User: What surface of this Rhodobacterales acyl-homoserine-lactone synthase does the 89-residue minibinder cover?

Target: MLRFITADRLVDHPRLADSMFRDRAAQFRDRLGWEVTVDARGHERDAYDECGPIYAIWQRPDGRHGGSMRFLPTTGPVMVNDHFGHLTDQPLSAPDLWECTRFCLAPGAGLAISAALMQGAVTTGLGVGARRLVGVFDARMVRIYRRLAWQPRVLASCGSGRQAISLGLWQVMPHVPHALARPSGVAPDLARHWWRRGGLGGAGGDGRARPALAPGIVPAMAPDPAPRAA

Starting binder: MVLEYKDKFFKNFLKKLQKLIEKMIKSGNYSEEKLFKFAKDYLKYYQKKFFDQFNPPGFLKKILKNFDLDTLKEEVDDYVEFLIELAKK

Structure prediction before any mutation:
């Protein structure tokens, strides 16, 4: 099932949270080679996990993480503006624009779970009143997105080959949940039901996923800058 | 893989449960309490039927016994609630 959980409520889902942060370490450090912080428990976390994000998480029947994504409003701290600003002429900030990061799959996850996560992403967008989602991803993720019914427009890229980083934009369109229903096995009405169950309903477009980040608090971790010739 | 067994088991269970719950609602002879009780009783029946028909090898049988029943019951209750809401529309 899809769970929509604010960062402050992850404590209520200890098995799900533990497995999510371990799967993030497995994907982003071990498979993708990103320079990220992994703690003694094997958890991959960054400063944006402390900015009150919304998580869309596929929970497997045994209570473990099957896949996840993380969402932050571009009106607050977001990775694209803090660490990838050279990909755009201006900061990306709008009330109807949210950032999606940390698209993560459990080991052995197939295309159906990827499609379910995209159903979660569009459902989150609709629930918070976003008209667009933006995200930074590597070249390997392009192949996954091409096979899904909801593909990003690439706004910018940097680097080459396996090191290429792309900035993508997804339009939150009413037809998207219907297009994702068959590949994900999640009907639009079921995804909306799970969103309402998350308790983010009336507060989603008006709500703050967390208290506002205090002025002057800067994320402690930054991804490496784009490679430069040695 | 054991995780694929658990996922497939539960997906198939939910498909069958949906048909049964929709039939009970259509008949008009139900209460919400009875639907939630039926679904949980059907989960126990379906799990037993799965083991009896499948007769898994001992190593799989031990692993499959470690299903998180509390998580499954929560998802079943959630799905019945969804089906009730859908029927009101």
């Amino acid at each position: 099932m899809l769970r929509f959980i604010t960062a402050d409520r992850l404590v209520d889902h200890p098995r799900l949270a533990d497995s999510m942060f371990r799967d993030r370490a497995a994907q982003f450090r071990d498979r993708l080679g990103w320079e990220v912080t992994v703690d003694a428990r094997g958890h991959e976390r960054d400063a944006y996990d402390e900015c009150g994000p919304i998580y869309a998480i596929w929970q497997r029947p045994d209570g473990r993480h099957g896949g996840s994504m993380r969402f932050l409003p571009t009106t607050g701290p977001v990775m694209v503006n803090d660490h990838f600003g050279h990909l755009t002429d201006q900061p990306l900030s709008a009330p109807d624009l949210w950032e999606c990061t940390r698209f993560c799959l459990a080991p052995g996850a197939g295309l159906a779970i990827s499609a379910a996560l995209m159903q979660g992403a569009v459902t989150t967008g609709l629930g918070v009143g976003a008209r667009r989602l933006v995200g930074v991803f590597d070249a390997r993720m392009v192949r996954i997105y091409r096979r899904l019914a909801w593909q990003p427009r690439v706004l910018a890229s940097c680097g080459s080959g396996r090191q290429a980083i792309s900035l993508g934009l997804w339009q939150v369109m009413p037809h998207v949940p219907h297009a994702l229903a068959r590949p994900s096995g999640v009907a639009p009405d079921l995804a909306r039901h799970w969103w309402r169950r998350g308790g983010l309903g009336g507060a989603g477009g008006d709500g703050r996923a967390r208290p506002a980040l205090a002025p002057g608090i800067v994320p402690a971790m930054a991804p490496d800058p784009a490679p430069r010739a040695a | 893989m054991v995780l694929e067994y658990k996922d497939k088991f539960f997906k198939n269970f939910l498909k069958k449960l949906q048909k049964l719950i929709e039939k009970m609602i259509k008949s008009g002879n139900y209460s919400e309490e009875k639907l939630f009780k039926f679904a949980k009783d059907y989960l126990k029946y379906y799990q037993k039927k799965f083991f009896d028909q499948f007769n898994p090898p001992g190593f799989l049988k031990k692993i499959l016994k470690n299903f998180d029943l509390d998580t499954l019951k929560e998802e079943v209750d959630d799905y019945v609630e969804f089906l009730i809401e859908l029927a009101k529309k």

Reply: An arginine-rich one. Binder helix 1 lies against the target loop carrying R60 and P61, while helix 4 runs past target M1 and R3 to the helix bearing D189, L190, H193, W194, R196 and R197. All structures and outcomes here are model predictions, untested by experiment.

User: Binder L3 rests on target R60, and K6 grazes P61 and D62. Is L3→F with K6→S an improvement?

Reply: Yes, a predicted improvement, and it becomes the working design. F3 keeps R60 and adds target G66, G108, A109 and I113, while S6 only brushes P61. The larger ring probably fills space that leucine leaves empty, though neither mutation is tested alone.

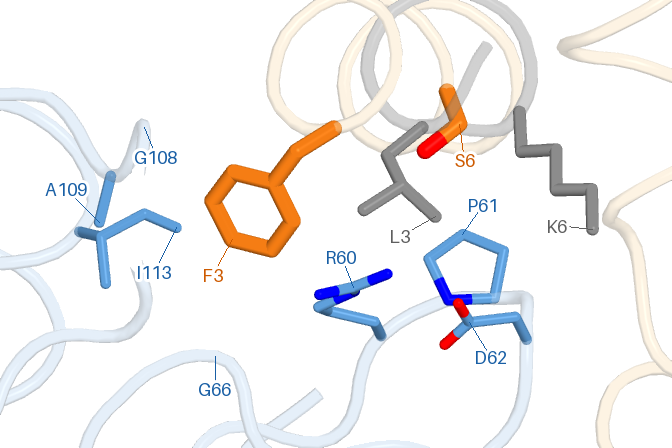
L3→F and K6→S near target R60, P61 and I113, with old side chains gray, new ones orange and target residues blue. The close-ups each come from a single predicted structure, whose polar contacts are dashed; the text counts only contacts that most of the models share.

User: Binder E74 pairs with target R3 and R197, Y79 sits on L190, and K89 has no stable partner. Do E74→F, Y79→T and K89→A improve binding, or are they a liability?

Reply: A major predicted liability. The mutant has no reliable docked position, perhaps because it gives up both salt bridges and an aromatic contact.

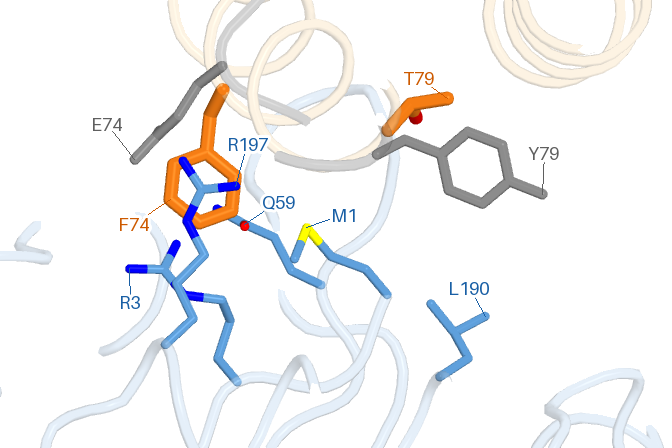
E74→F and Y79→T near target R3, L190 and R197.

User: Binder L14 makes no lasting target contact, L72 touches target P61, and E85 engages H193 and R196. What's the verdict on L14→A, L72→D and E85→Q?

Reply: Unfavorable: much weaker predicted binding, with no convincing complex. Putting a charge against proline could be costly, as could neutralizing E85 or shrinking L14.

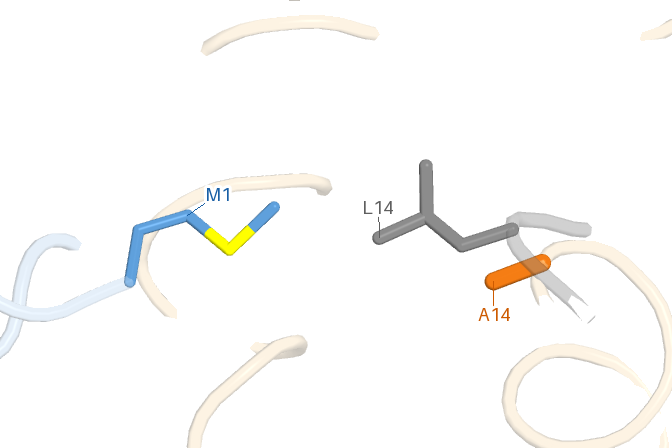
L14→A near target M1, with the mutant overlaid on the earlier pose.

User: Binder D68 holds target R15, P61 and D62; E75 contacts M1, R3, Q59 and R197; Y79 touches L190. Are D68→E, E75→D and Y79→F an improvement?

Reply: No, a large predicted step backward. The binder shifts, E68 and F79 lose steady contact, and D75 only skims target M1 and P61. Both acids keep their charge, so reach may matter, as may the tyrosine's hydroxyl.

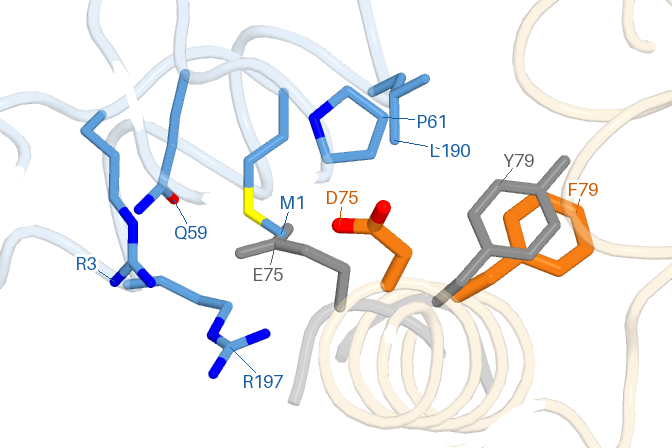
E75→D and Y79→F near target M1, R3, L190 and R197.

User: Binder E74 and E75 both form salt bridges with target R3 and R197. Do E74→A and E75→I help or hurt?

Reply: They hurt predicted binding. A74 hardly reaches the arginines, and I75 keeps only target M1. Removing both acids likely leaves this positive patch without a nearby countercharge.

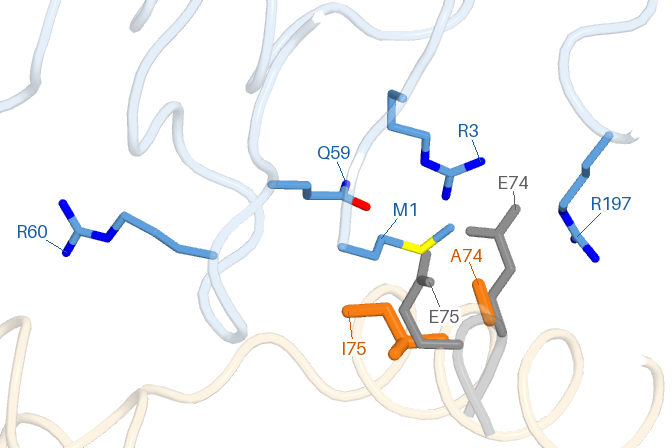
E74→A and E75→I near target M1, R3 and R197.

User: Binder D7 hydrogen-bonds to target W58, and L86 grazes D189. What's the verdict on D7→E with L86→K?

Reply: Favorable: stronger predicted binding, so both join the working design. E7 keeps the hydrogen bond and also lies against target W58 and P61, while K86 forms a salt bridge with D189. Extra reach and a matched charge could each contribute.

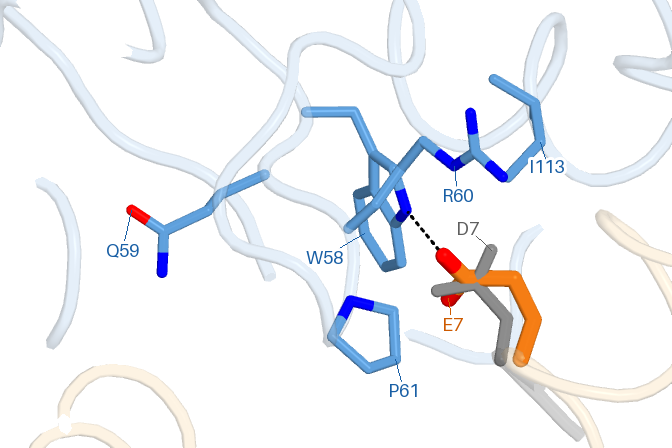
D7→E near target W58 and P61.

User: Binder T71 touches target Q59 and G63. D78 hydrogen-bonds to H193 and W194 and pairs with R197. Does T71→R with D78→H beat the working design?

Reply: No, it's predicted to be far worse. R71 gains hydrogen bonds along target Q59 to P61 but brings positive charge near R3. H78 loses the W194 bond and the R197 salt bridge, and binder D68 lets go of R15. Poorer charge matching probably outweighs the new bonds.

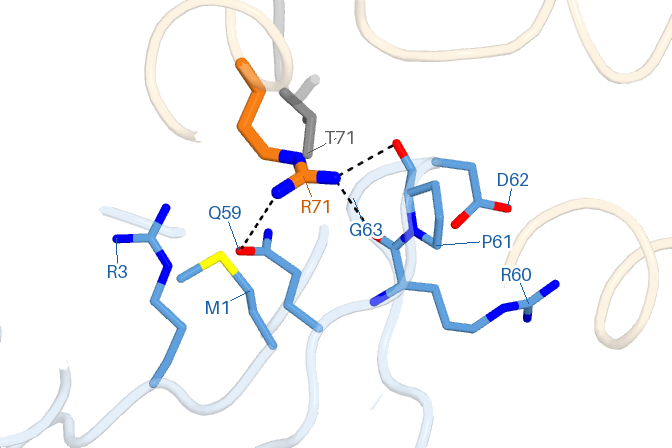
T71→R near target R3, Q59, R60 and P61.

User: Binder D68 pairs with target R15, F82 covers D189, L190 and H193, and K86 pairs with D189. Are D68→K, F82→Q and K86→E a help or a liability?

Reply: A severe liability in the model, which finds no dependable binding arrangement. Two charge reversals would turn attraction into repulsion, and an aromatic contact disappears too.

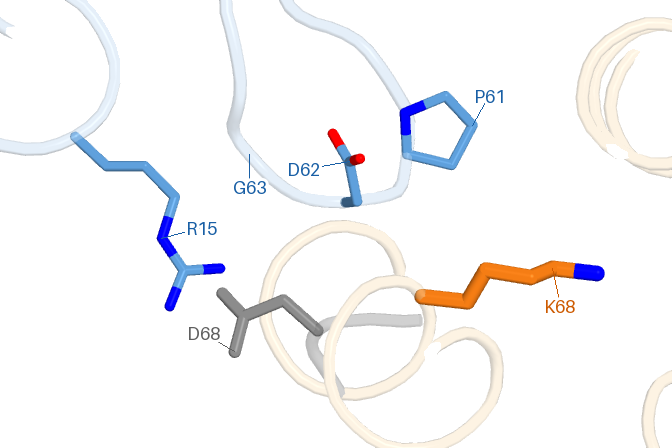
D68→K near target R15 and D62, with the mutant overlaid on the earlier pose.

User: Binder F3 nestles among target R60, G66, G108, A109 and I113, and D68 holds R15 and D62. What's the verdict on F3→G with D68→M?

Reply: Unfavorable: far weaker predicted binding. G3 scarcely touches target R60, and M68 has no steady partner. Emptying the ring's site and losing the salt bridge plausibly loosen two anchors together.

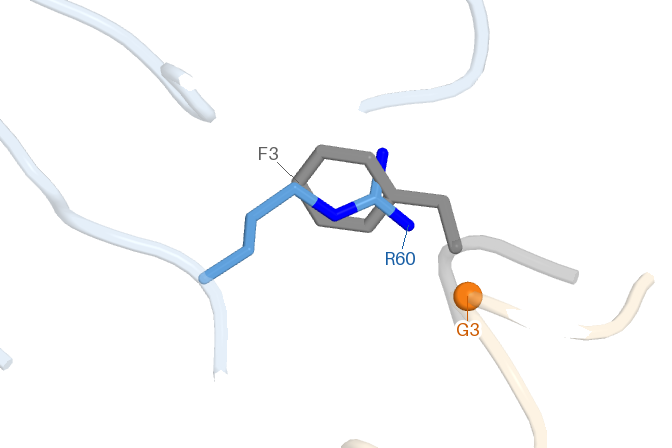
F3→G near target R60, with the earlier binder overlaid on the new pose.

User: Binder L14 now touches target M1, and K89 sits near the like-charged R196. Is L14→A with K89→Y an improvement?

Reply: No, a large predicted setback. Neither new residue holds the target, and binder D68 loses its bridge to R15. The direct contacts hardly explain so large a drop; L14 may help support the binder's fold.

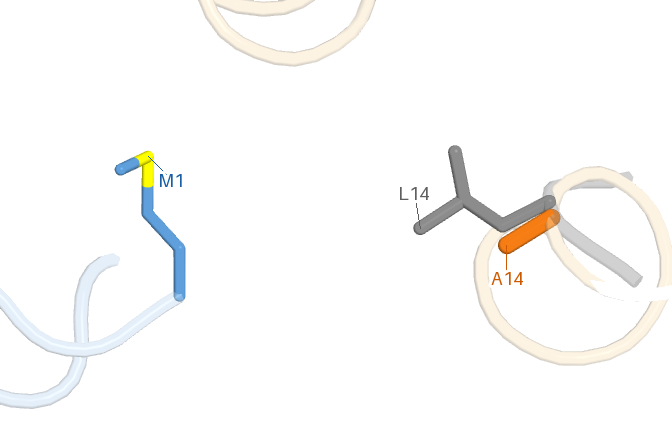
L14→A near target M1.

User: Binder D78 bonds to target H193, W194 and R197, and F82 covers D189, L190 and H193. Do D78→S and F82→V help or hurt?

Reply: They're a predicted liability. S78 retains only target W194, while V82 keeps the same neighbors with a smaller side chain. The thinner bonding network at 78 is a likely cause, though reduced bulk at 82 may contribute.

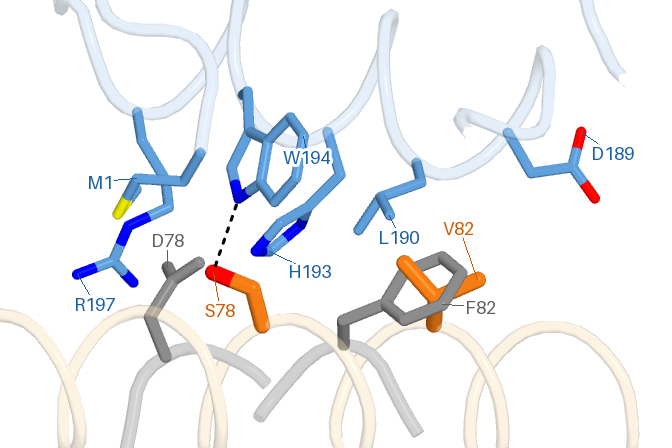
D78→S and F82→V near target L190, H193, W194 and R197.

User: Binder M1 brushes target G108, L72 touches P61, and E74 currently pairs with R3. What's the verdict on M1→N, L72→V and E74→D?

Reply: Favorable: stronger predicted binding, and all three enter the working design. N1 hydrogen-bonds to the backbone of target G108, V72 stays on P61, and D74 bridges both R3 and R197. The added polar contacts may explain the gain, even though binder E75 loses R3.

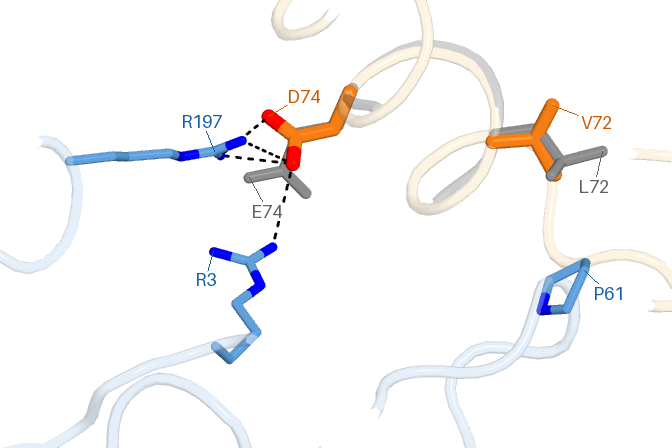
L72→V and E74→D near target R3, P61 and R197.

User: Binder N66 grazes target D62, and E75 rests on target M1. Is N66→G with E75→Q an improvement?

Reply: No, it's predicted to be on par, so the working design stays. G66 remains peripheral, and Q75 keeps target M1 while adding hydrogen bonds to Q59. The charge at 75 seems dispensable here, perhaps because binder D74 serves both arginines.

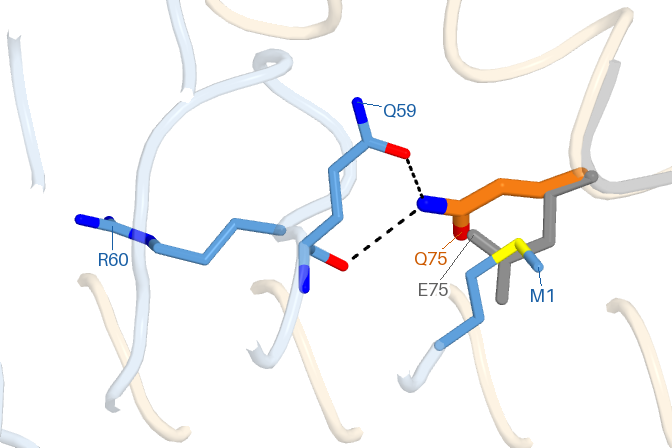
E75→Q near target M1 and Q59.

User: Binder F3 fills its site by target I113, E7 bonds to W58, and D68 holds R15, P61 and D62. Do F3→K, E7→W and D68→E improve binding?

Reply: They're a serious predicted liability, leaving no trustworthy pose. Lysine would put positive charge beside target R60, tryptophan may crowd W58, and glutamate may be too long at 68. Their effects can't be separated.

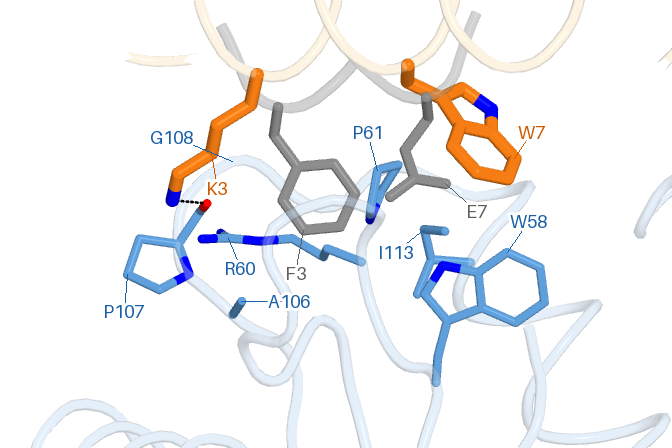
F3→K and E7→W near target W58, R60 and I113.

User: Binder E4 skims target G108 and G110, and G58 has no steady target contact. What's the verdict on E4→Q with G58→P?

Reply: Indifferent: no real change in predicted binding, so neither is kept. Q4 gains a hydrogen bond to the backbone of target G108, and P58 stays off the interface. A bond at the rim may simply be worth little.

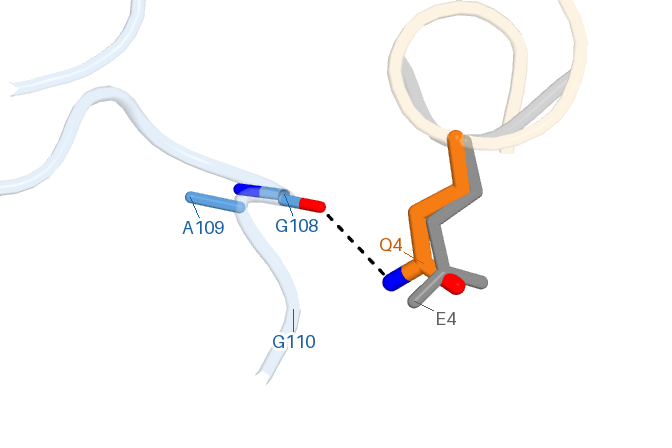
E4→Q near target G108, A109 and G110.

User: Which design comes out best?

Reply: The one carrying M1→N, L3→F, K6→S, D7→E, L72→V, E74→D and L86→K, predicted to bind far better than the start.

Final binder: NVFEYSEKFFKNFLKKLQKLIEKMIKSGNYSEEKLFKFAKDYLKYYQKKFFDQFNPPGFLKKILKNFDLDTVKDEVDDYVEFLIEKAKK

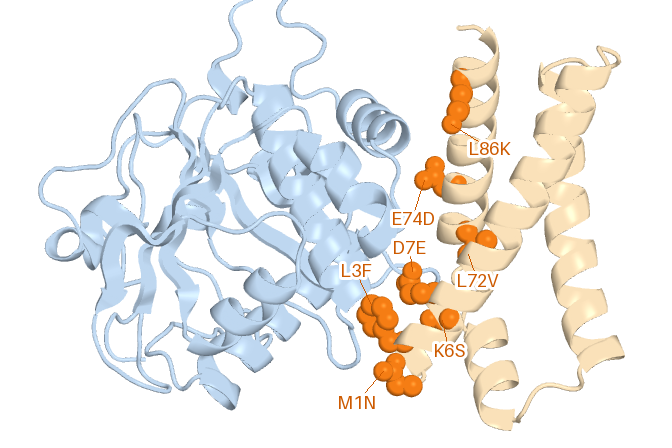
The final complex, with the target pale blue, the binder pale orange and side chains that differ from the start as orange spheres.

User: So what does this target want from a binder?

Reply: The predictions favor nonpolar contacts surrounded by matched charges, though the mutations come in groups, so individual roles are inferred. The favored packing puts an aromatic ring at binder position 3 between target R60 and I113, F10, F67 and V72 around target P61, and Y79 and F82 over target L190.

Acids suit the target's arginines: binder D68 for R15, D74 for R3 and R197, D78 for R197 and its neighbors H193 and W194, and E85 for R196. Binder K86 complements target D189, while E7 and N1 hydrogen-bond to target W58 and G108. Position 75 tolerates glutamine alongside D74.

The predictions argue against placing positive charge near those arginines, stripping the acids from both 74 and 75, or shrinking L14. Every mutant that replaces F3, D68, D78, Y79 or F82 is predicted to bind more weakly, so those are best preserved.